# An antibody against a Cytophagales nucleotidyltransferase, swap by swap

The target is a nucleotidyltransferase from Cytophagales. The site in question combines a helical stretch of hydrophobic and polar side chains with acidic residues on nearby strands and loops.

Target sequence: MVQNKQEVFQLIQNHQPAIKQLGAERIGLFGSFVREEQKDGSDVDLVVEFTEGKKTYRNFMNLADYLEALLNRKVELVTWESLASFVKRNVQEEIEYVTFID

Starting antibody Fv: VH: EVQLVQSGAEVKKPGASVKVSCKASGYSFRAKVFHWVRQAPGQGLEWIGGIFPAIDQTIYRRKFQGRVTMTADTSTSTVYMELSSLRSEDTAVYYCARSHDNIILYWGQGTLVTVSS VL: DVQVTQSPSSLSASVGDRVTITCRSSQSLTDSDGMTYLSWYLHKPGKAPQLLIYEASIRASGVPDRFSGSGSGTDFTLTISSLQPEDFATYYCMQNKDDPYTFGQGTKVEIK

Predicted complex (target, then binder):
């Protein structure tokens, strides 16, 4: 079970081939983990940006399941288009992207 | 299927508070934006505000700022709206709603709040 | 705040009539991403509002093709090509470009 931002980033980066195969171009962290305010019950809040043509319901659900298993925590996965404008502004101010190596 | 089930009708006196609940079913609760919308008798729909539980963010229409509080309980998948200092013009049907891709799509059945002396 | 204003406030019509409702926004609802943040809702007494049209012109799932939306920028139109008995209701436009989200004042469509 991940306990902090650094563990989240490390696990996602180390498993980037599988995450990219599920259609992800970028993964960003927001919420309590990115602000280092997480508690034992905190979910991991992530934005996914899909590669063009890869945003499908199956990829989204499979990616969410994969990330929950990987991080051993509840994951709240969103896309930018699923967020209201006022929410998007706040998430944009705090989001931190995982560095993927090509 | 997404369902939003609201608490029952309320009768309140001026100056009191009311707290309406909205229990959501569905896959993800915290990463969804919920809205509260009301309709007073003979009036149109009025957006009150919204809540995004994932980051504990709320936003309220200015006319309600200071009188409204929206909260969420992720353990029960329930959002709440509390409106204080009630007046007769707050008599309305209050709807909770949930967005899908930033489009308000799913609506609760509505809760009638009546403010009368 | 972004204001949206509907016209007319009410109308009387018969089954089979073509009905047109307009919505005007105080600011452009089309963003640089090419999306238009205008929706249309149907509302009947005792029922929850129902989404008809989003992004100005896209019908929501299950909405009959007699409903169509058009417009961009600040001027928008909802058209019901052949009014049916179940279409007598109040119709609202709503903008979701900026907070606060705002509804038009409504257009009541009544039986003539």
């Amino acid at each position: 079970m991940v306990q902090n931002k650094q563990e989240v980033f490390q696990l996602i980066q180390n498993h980037q081939p599988a995450i990219k195969q599920l259609g992800a171009e970028r993964i960003g962290l927001f919420g309590s983990f990115v602000r280092e305010e997480q508690k034992d019950g905190s979910d991991v809040d992530l934005v996914v940006e899909f590669t063009e043509g890869k945003k499908t319901y199956r990829n989204f659900m499979n990616l969410a399941d994969y990330l929950e298993a990987l991080l051993n925590r509840k994951v709240e996965l969103v896309t930018w288009e699923s967020l209201a404008s006022f929410v998007k502004r706040n998430v944009q101010e705090e989001i931190e992207y995982v560095t993927f190596i090509d | 299927e997404v369902q939003l089930v609201q608490s029952g009708a309320e009768v309140k006196k001026p100056g009191a508070s009311v707290k309406v609940s909205c229990k959501a079913s569905g896959y993800s609760f915290r990463a969804k934006v919920f809205h509260w919308v009301r309709q007073a008798p003979g009036q149109g729909l009025e957006w009150i505000g919204g809540i995004f539980p994932a980051i504990d963010q709320t936003i309220y229409r200015r006319k309600f700022q200071g009188r409204v509080t929206m909260t969420a309980d992720t353990s029960t998948s329930t959002v709440y709206m509390e409106l204080s200092s009630l007046r007769s013009e707050d008599t309305a049907v209050y709807y909770c709603a949930r967005s899908h891709d930033n489009i308000i799509l799913y609506w609760g059945q509505g809760t009638l709040v009546t403010v009368s002396s | 705040d972004v204001q949206v204003t509907q016209s007319p406030s009410s109308l009387s019509a018969s089954v089979g009539d073509r009905v047109t409702i307009t919505c005007r926004s105080s600011q452009s609802l089309t963003d640089s991403d090419g999306m238009t943040y205008l929706s249309w809702y149907l509302h009947k007494p005792g029922k929850a509002p129902q989404l008809l049209i989003y992004e100005a012109s896209i019908r929501a799932s299950g909405v009959p093709d007699r409903f169509s939306g058009s417009g961009s920028g600040t001027d928008f139109t909802l058209t019901i090509s052949s009014l049916q008995p179940e279409d007598f209701a109040t119709y609202y436009c709503m903008q979701n470009k900026d907070d606060p989200y705002t509804f038009g004042q409504g257009t009541k469509v009544e039986i003539k």

All structures and binding effects described here are computed predictions, not measurements made at the bench.

Numbering runs sequentially along each chain, without an antibody numbering scheme. Antibody residues are marked VH or VL, and unmarked residues belong to the target. Each mutant is compared with the parent sequence, the best design up to that point.

## Around the target's Phe86

Q: Is binding better after VH Gln57Trp/VL Asp99Glu, or not?

A: Not. It is predicted to be worse. In the parent sequence, VH Gln57 hydrogen-bonds to Asn90 and the Phe86 backbone, while VL Asp99 forms a salt bridge with Arg89. Both replacements are larger, but the mutant has no reliable modelled pose, and neither swap can be singled out.

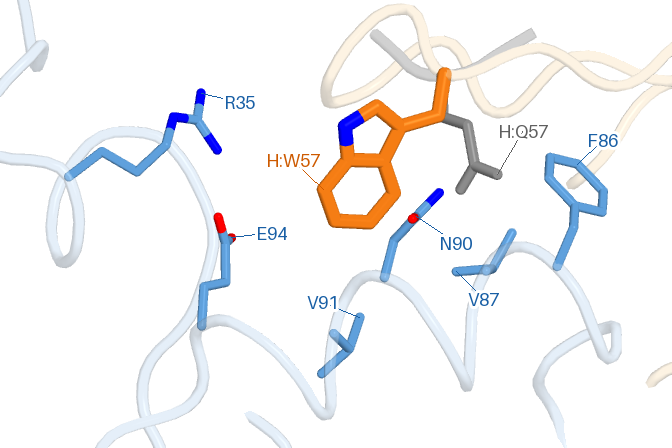
VH Gln57Trp, with the old side chain gray, the new one orange, and target residues including Phe86, Val87 and Asn90 blue. Only one of the repeated predictions is pictured each time, with dashes for its possible hydrogen bonds; the description keeps to bonds found in a majority of the models.

Q: Does VH Val33Arg/Ile59Tyr favour binding or disfavour it?

A: The prediction disfavours it. VH Val33 originally rests against Ala84, and VH Ile59 against Phe86. Bulkier, more polar residues may fit this patch poorly, though the mutant's placement is too uncertain to tell.

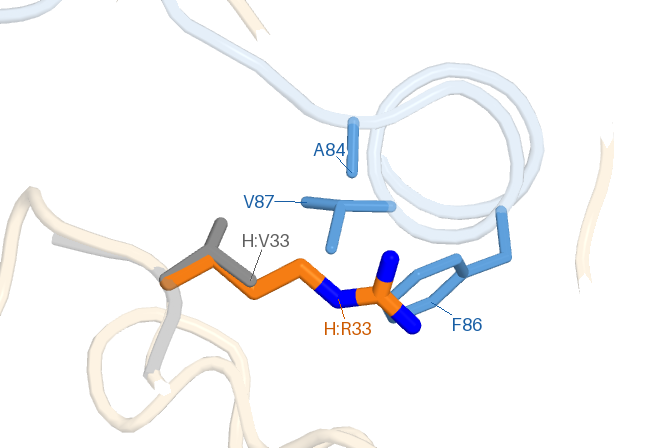
VH Val33Arg, laid onto the parent's pose, near Ala84, Phe86 and Val87.

Q: Does VH Gln57Ala strengthen the antibody's hold on the target?

A: Yes, predicted binding is far stronger, and the swap is kept. Alanine gives up glutamine's hydrogen bonds but still touches Phe86 and Asn90. VH Val33 shifts from Ala84 to Phe86, VH Phe52 also reaches Phe86 as VL Asp99 leaves it, and VH Ile55 meets Asn90. The small side chain may let these hydrophobic neighbours settle against the helix.

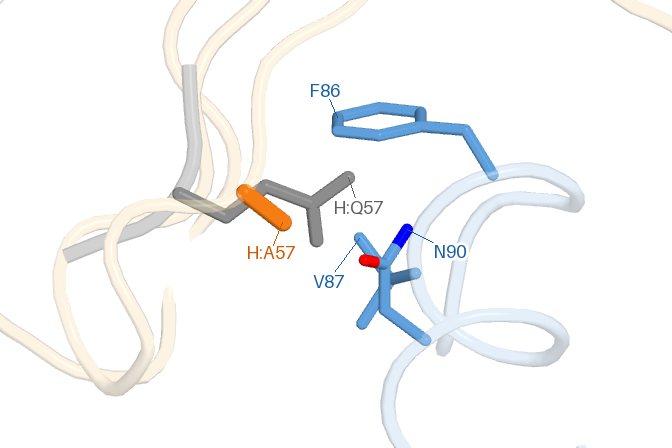
VH Gln57Ala beside Phe86, Val87 and Asn90.

## CDR-H3 and CDR-L2

Q: How does VH His100Asp/VL Ile58Asn fare against the parent sequence?

A: It fares better in the prediction, and both swaps carry forward. Neither position holds a lasting target contact, before or after. A salt bridge appears between VL Asp98 and Arg89, so the effect may be indirect, but the contacts don't reveal which swap matters.

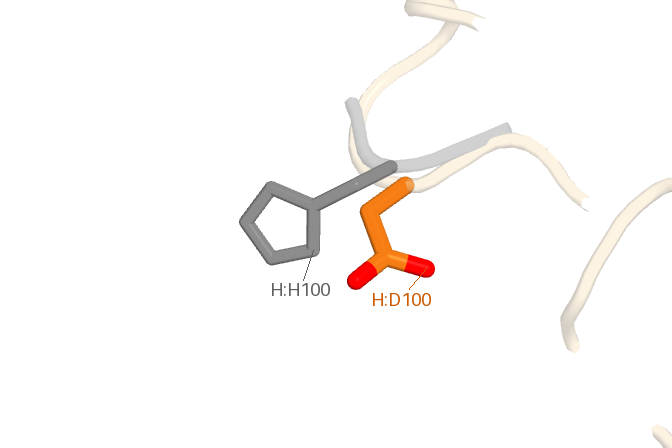
VH His100Asp, with no target residue close enough to draw.

## Facing Phe30, Arg89 and Ser82

Q: Is binding better after VH Ile55Val?

A: No, it is modelled as worse. Isoleucine lies against Phe30 and Asn90. The shorter valine keeps Phe30 but trades Asn90 for Glu94, perhaps filling the space less well. The VL Asp98 salt bridge also goes.

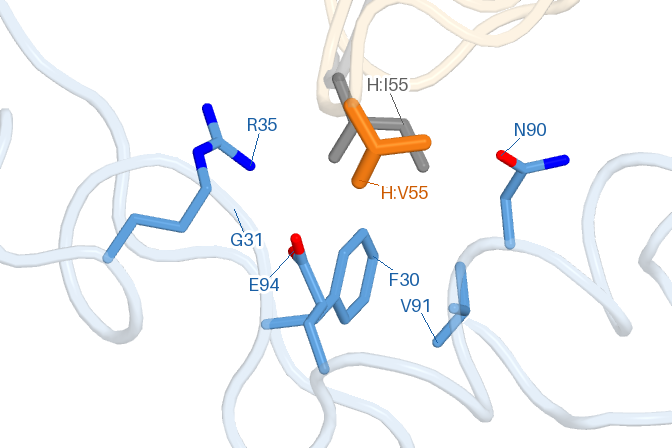
VH Ile55Val near Phe30, Asn90 and Glu94.

Q: Does VL Asp99Gly favour binding or disfavour it?

A: It strongly disfavours predicted binding. The salt bridge to Arg89 disappears, leaving a glycine that only grazes Ser85, and VH Phe52 parts from Phe86. Losing the charge pair is a plausible cause, and glycine may also loosen the loop.

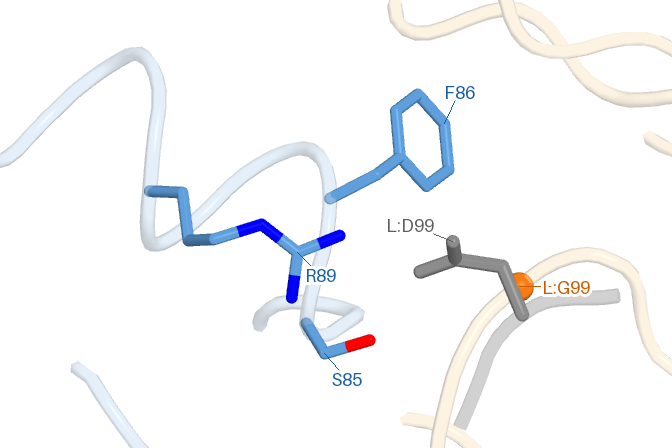
VL Asp99Gly with Ser85, Phe86 and Arg89.

Q: Does VH Asp101Gly strengthen the hold?

A: No, computed binding gets weaker. Aspartate sits against Ser82, which glycine hardly reaches. Next door, VH Asn102 exchanges its backbone hydrogen bond with Ser82 for a bond to the Glu81 backbone and leaves Ala84, suggesting a shifted loop. The VL Asp98 bridge is lost too.

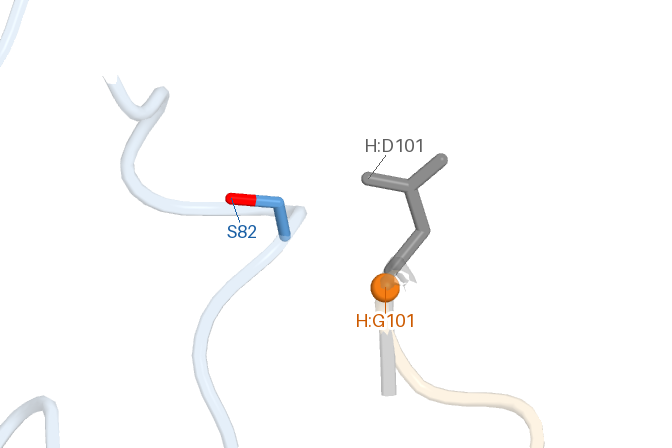
VH Asp101Gly next to Ser82.

## From the acidic patch across to the helix

Q: How does VH Arg30Lys/Ile51Arg fare?

A: Far worse, by prediction. VH Arg30 forms salt bridges with Asp43 and Asp45, whereas lysine finds no stable partner here. VH position 51 only brushes Phe86 either way. The lost bridges are a likely factor, though arginine at VH 51 could also disturb the antibody's own packing.

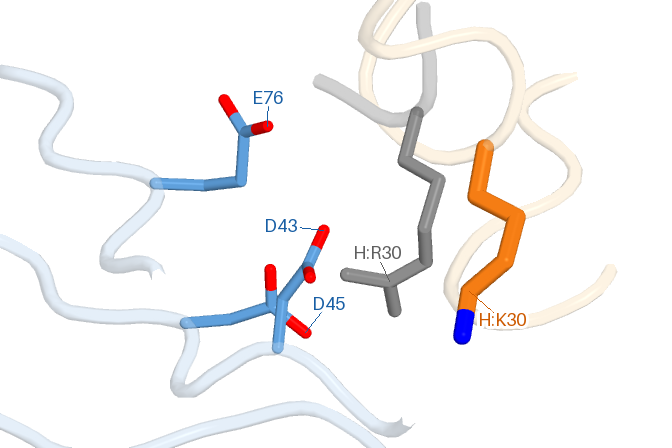
VH Arg30Lys with Asp43, Asp45 and Glu76.

Q: Is binding better after VH Ile59Val/Asn102Val, or not?

A: Not better. It is predicted to be about unchanged, so the parent sequence stays. VH Val59 still meets Phe86, and VH Val102 still meets Leu83 and Ala84. That preserved packing may be why losing the Ser82 backbone bond and the VL Asp98 bridge has little net cost.

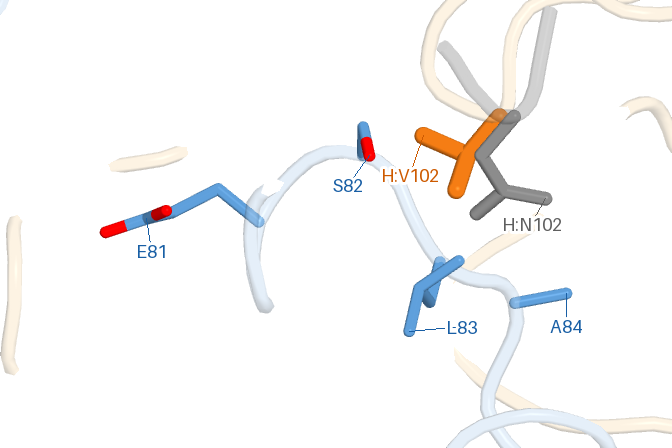
VH Asn102Val beside Glu81, Ser82, Leu83 and Ala84.

Q: Does VH Gly50Ala/VL Asp98Asn favour binding or disfavour it?

A: It disfavours binding in the model. The added methyl at VH 50 makes firmer contact with Phe86, while neutral VL Asn98 loses the Arg89 salt bridge. Either crowding or the missing charge could be responsible.

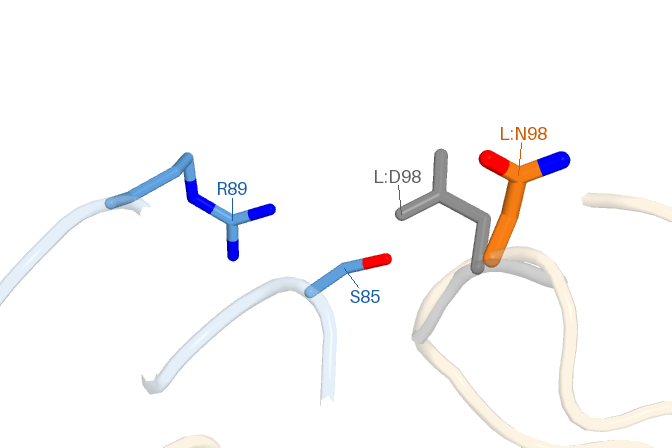
VL Asp98Asn near Ser85 and Arg89.

Q: Does VH Phe52Leu strengthen the hold?

A: No, binding is expected to be much weaker. The parent's aromatic ring spans Phe30, Phe86 and Val87, and with leucine no dependable pose emerges. Hydrophobicity alone seems insufficient, so the broad, flat ring may be what this patch needs.

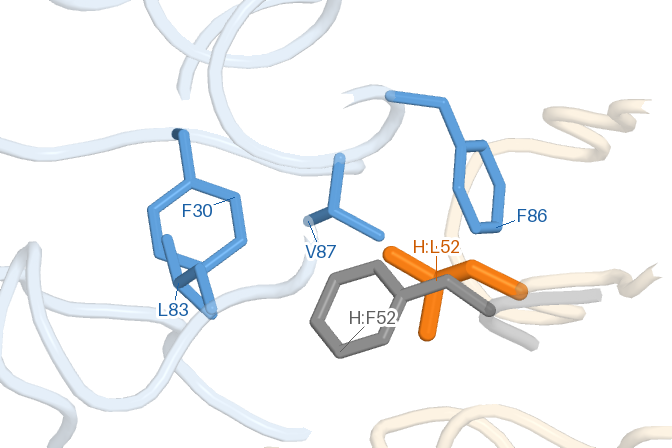
VH Phe52Leu among Phe30, Leu83, Phe86 and Val87.

Q: How does VL Asp99Tyr/Tyr101Val compare with the parent sequence?

A: It fares about equally in the prediction and is not kept. VL Tyr99 replaces the Arg89 salt bridge with packing against Ala84 and Phe86, while VL 101 loses a glancing contact with Ala84. VH Asn102 switches its hydrogen bonding from Ser82 to the backbones of Glu81, Leu83 and Ala84. The gains may offset the losses.

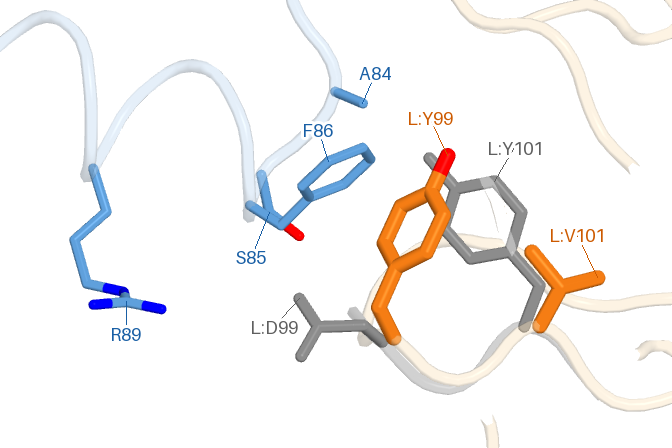
VL Asp99Tyr/Tyr101Val with Ala84, Ser85, Phe86 and Arg89.

## CDR-H1 and the CDR3 loops

Q: Is binding better after VH Val33Thr, or not?

A: Better, yes, as predicted, and the swap joins the parent sequence. Threonine keeps valine's branched shape and its Phe86 contact while adding a hydroxyl. The contacts don't explain the gain. The VL Asp98 bridge and the contact between VH Phe52 and Phe86 both vanish, so neither appears essential.

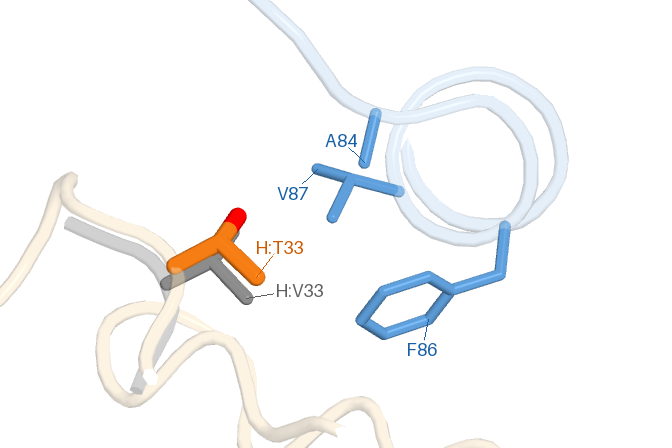
VH Val33Thr near Ala84, Phe86 and Val87.

Q: Does VL Asp99Thr favour binding or disfavour it?

A: It disfavours computed binding. Uncharged threonine cannot form the Arg89 salt bridge and only skims Phe86, apparently offering too little in exchange.

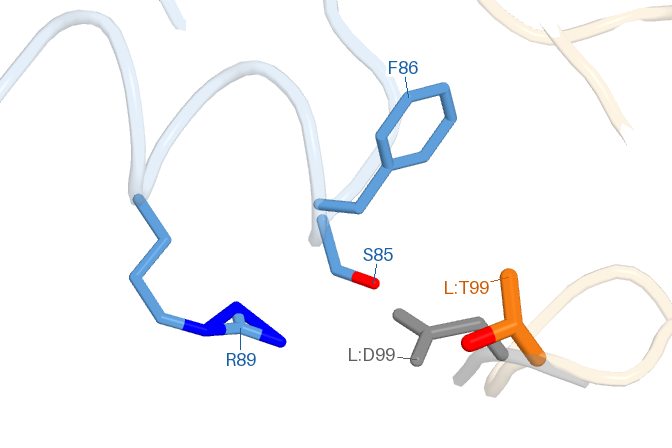
VL Asp99Thr beside Ser85, Phe86 and Arg89.

Q: Does VH Phe29Ser strengthen the hold?

A: No, predicted binding stays roughly where it was, and the swap is dropped. Phenylalanine scarcely meets Glu76, whereas serine hydrogen-bonds to it, as does the VH Arg30 backbone. VH Ser28 loses its own bond to Glu76, so the loop seems mainly to rearrange its grip.

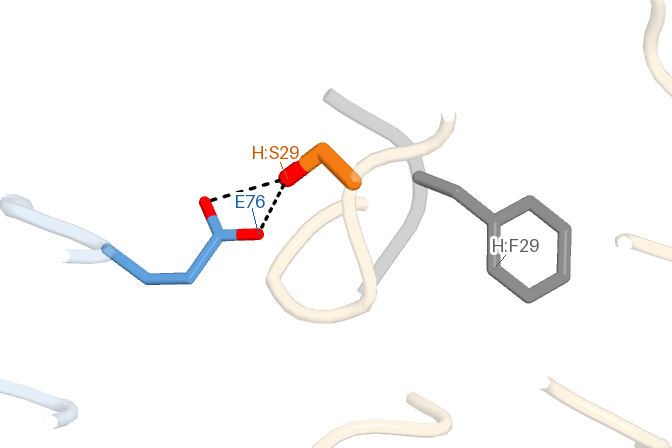
VH Phe29Ser next to Glu76.

Q: How does VH Arg30Lys fare on its own?

A: It fares worse in the model. Lysine keeps the salt bridge to Asp43 but misses Asp45. Arginine's wide guanidinium group is probably better shaped to span the neighbouring carboxylates.

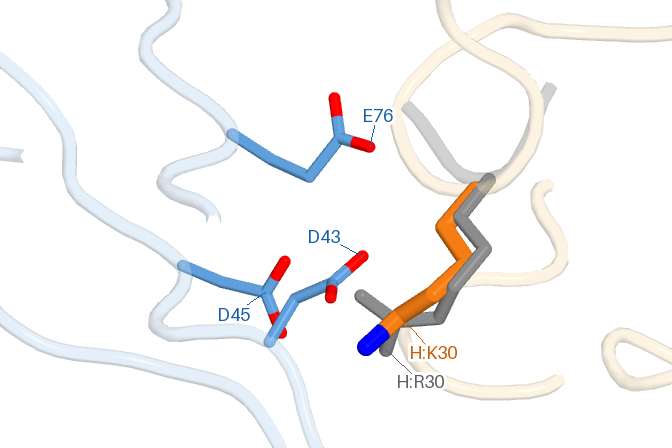
VH Arg30Lys near Asp43, Asp45 and Glu76.

Q: Is binding better after VL Asp99Tyr alone?

A: No, it is predicted to be far worse. Tyrosine gives up Arg89 to lean on Phe86 and hydrogen-bond to the Ser85 backbone, and VH Asn102 again changes partners. The earlier mutant with this tyrosine breaks even, perhaps because VL Tyr101Val makes room for it. However, the parents also differ at VH 33, so that reading is tentative.

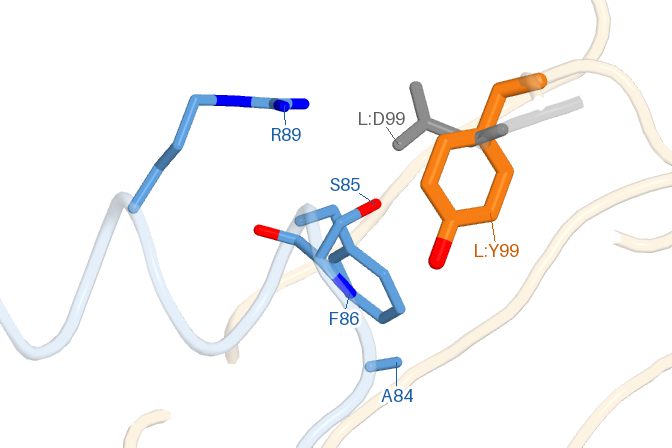
VL Asp99Tyr with Ala84, Ser85, Phe86 and Arg89.

Q: Does VH Thr33Leu/Asn102Val favour binding or disfavour it?

A: It heavily disfavours predicted binding. VH Leu33 still touches Phe86, but VH Val102 retains only Leu83, losing Ala84 and the Ser82 backbone bond. Farther off, VH Arg30 loses its Asp43 bridge. Since VH Val102 is tolerated in an earlier pair, leucine's bulk is the likelier cause, though no mutant isolates it.

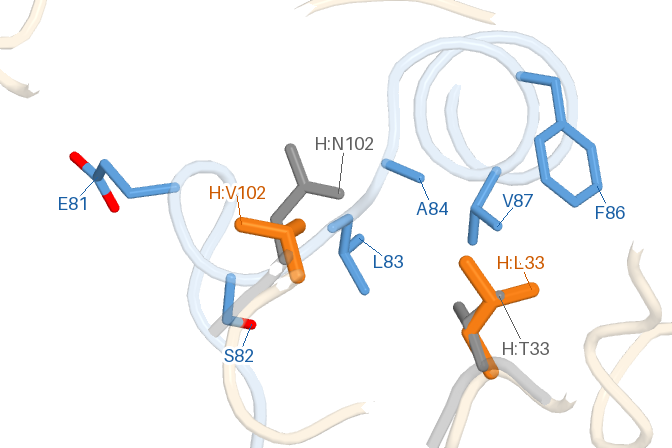
VH Thr33Leu/Asn102Val near Ser82, Leu83, Ala84 and Phe86.

## The whole interface

The best design carries VH Val33Thr/Gln57Ala/His100Asp and VL Ile58Asn. It is predicted to bind far better than the starting antibody, with a confidently modelled interface.

Final sequence: VH: EVQLVQSGAEVKKPGASVKVSCKASGYSFRAKTFHWVRQAPGQGLEWIGGIFPAIDATIYRRKFQGRVTMTADTSTSTVYMELSSLRSEDTAVYYCARSDDNIILYWGQGTLVTVSS VL: DVQVTQSPSSLSASVGDRVTITCRSSQSLTDSDGMTYLSWYLHKPGKAPQLLIYEASNRASGVPDRFSGSGSGTDFTLTISSLQPEDFATYYCMQNKDDPYTFGQGTKVEIK

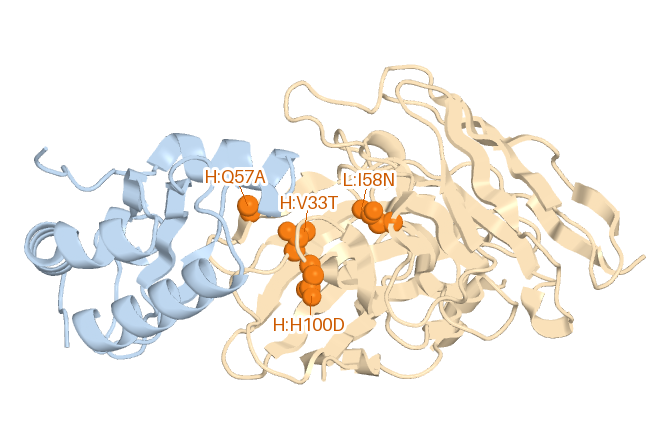
The final complex, with the target pale blue, the antibody pale orange, and side chains that differ from the start as orange spheres.

The predictions favour a hydrophobic centre flanked by charge pairs. In the centre, they prefer an aromatic ring at VH 52 against Leu83 and Val87, and isoleucine at VH 55 against Phe30 and Asn90. Around Phe86, they favour alanine at VH 57, compact threonine at VH 33 and a branched aliphatic residue at VH 59.

On the flanks, the favoured residues are arginine at VH 30 for Asp43 and Asp45, and aspartate at VL 99 for Arg89. VH Asn102 lies along Ser82 to Ala84, while CDR-H1 hydrogen-bonds to Glu76 and has some freedom in how it does so.

The predictions argue against bulky replacements around Phe86, trimming VH 52 or VH 55, glycine at VH 101, and giving up the VH Arg30 or VL Asp99 salt bridges without compensation.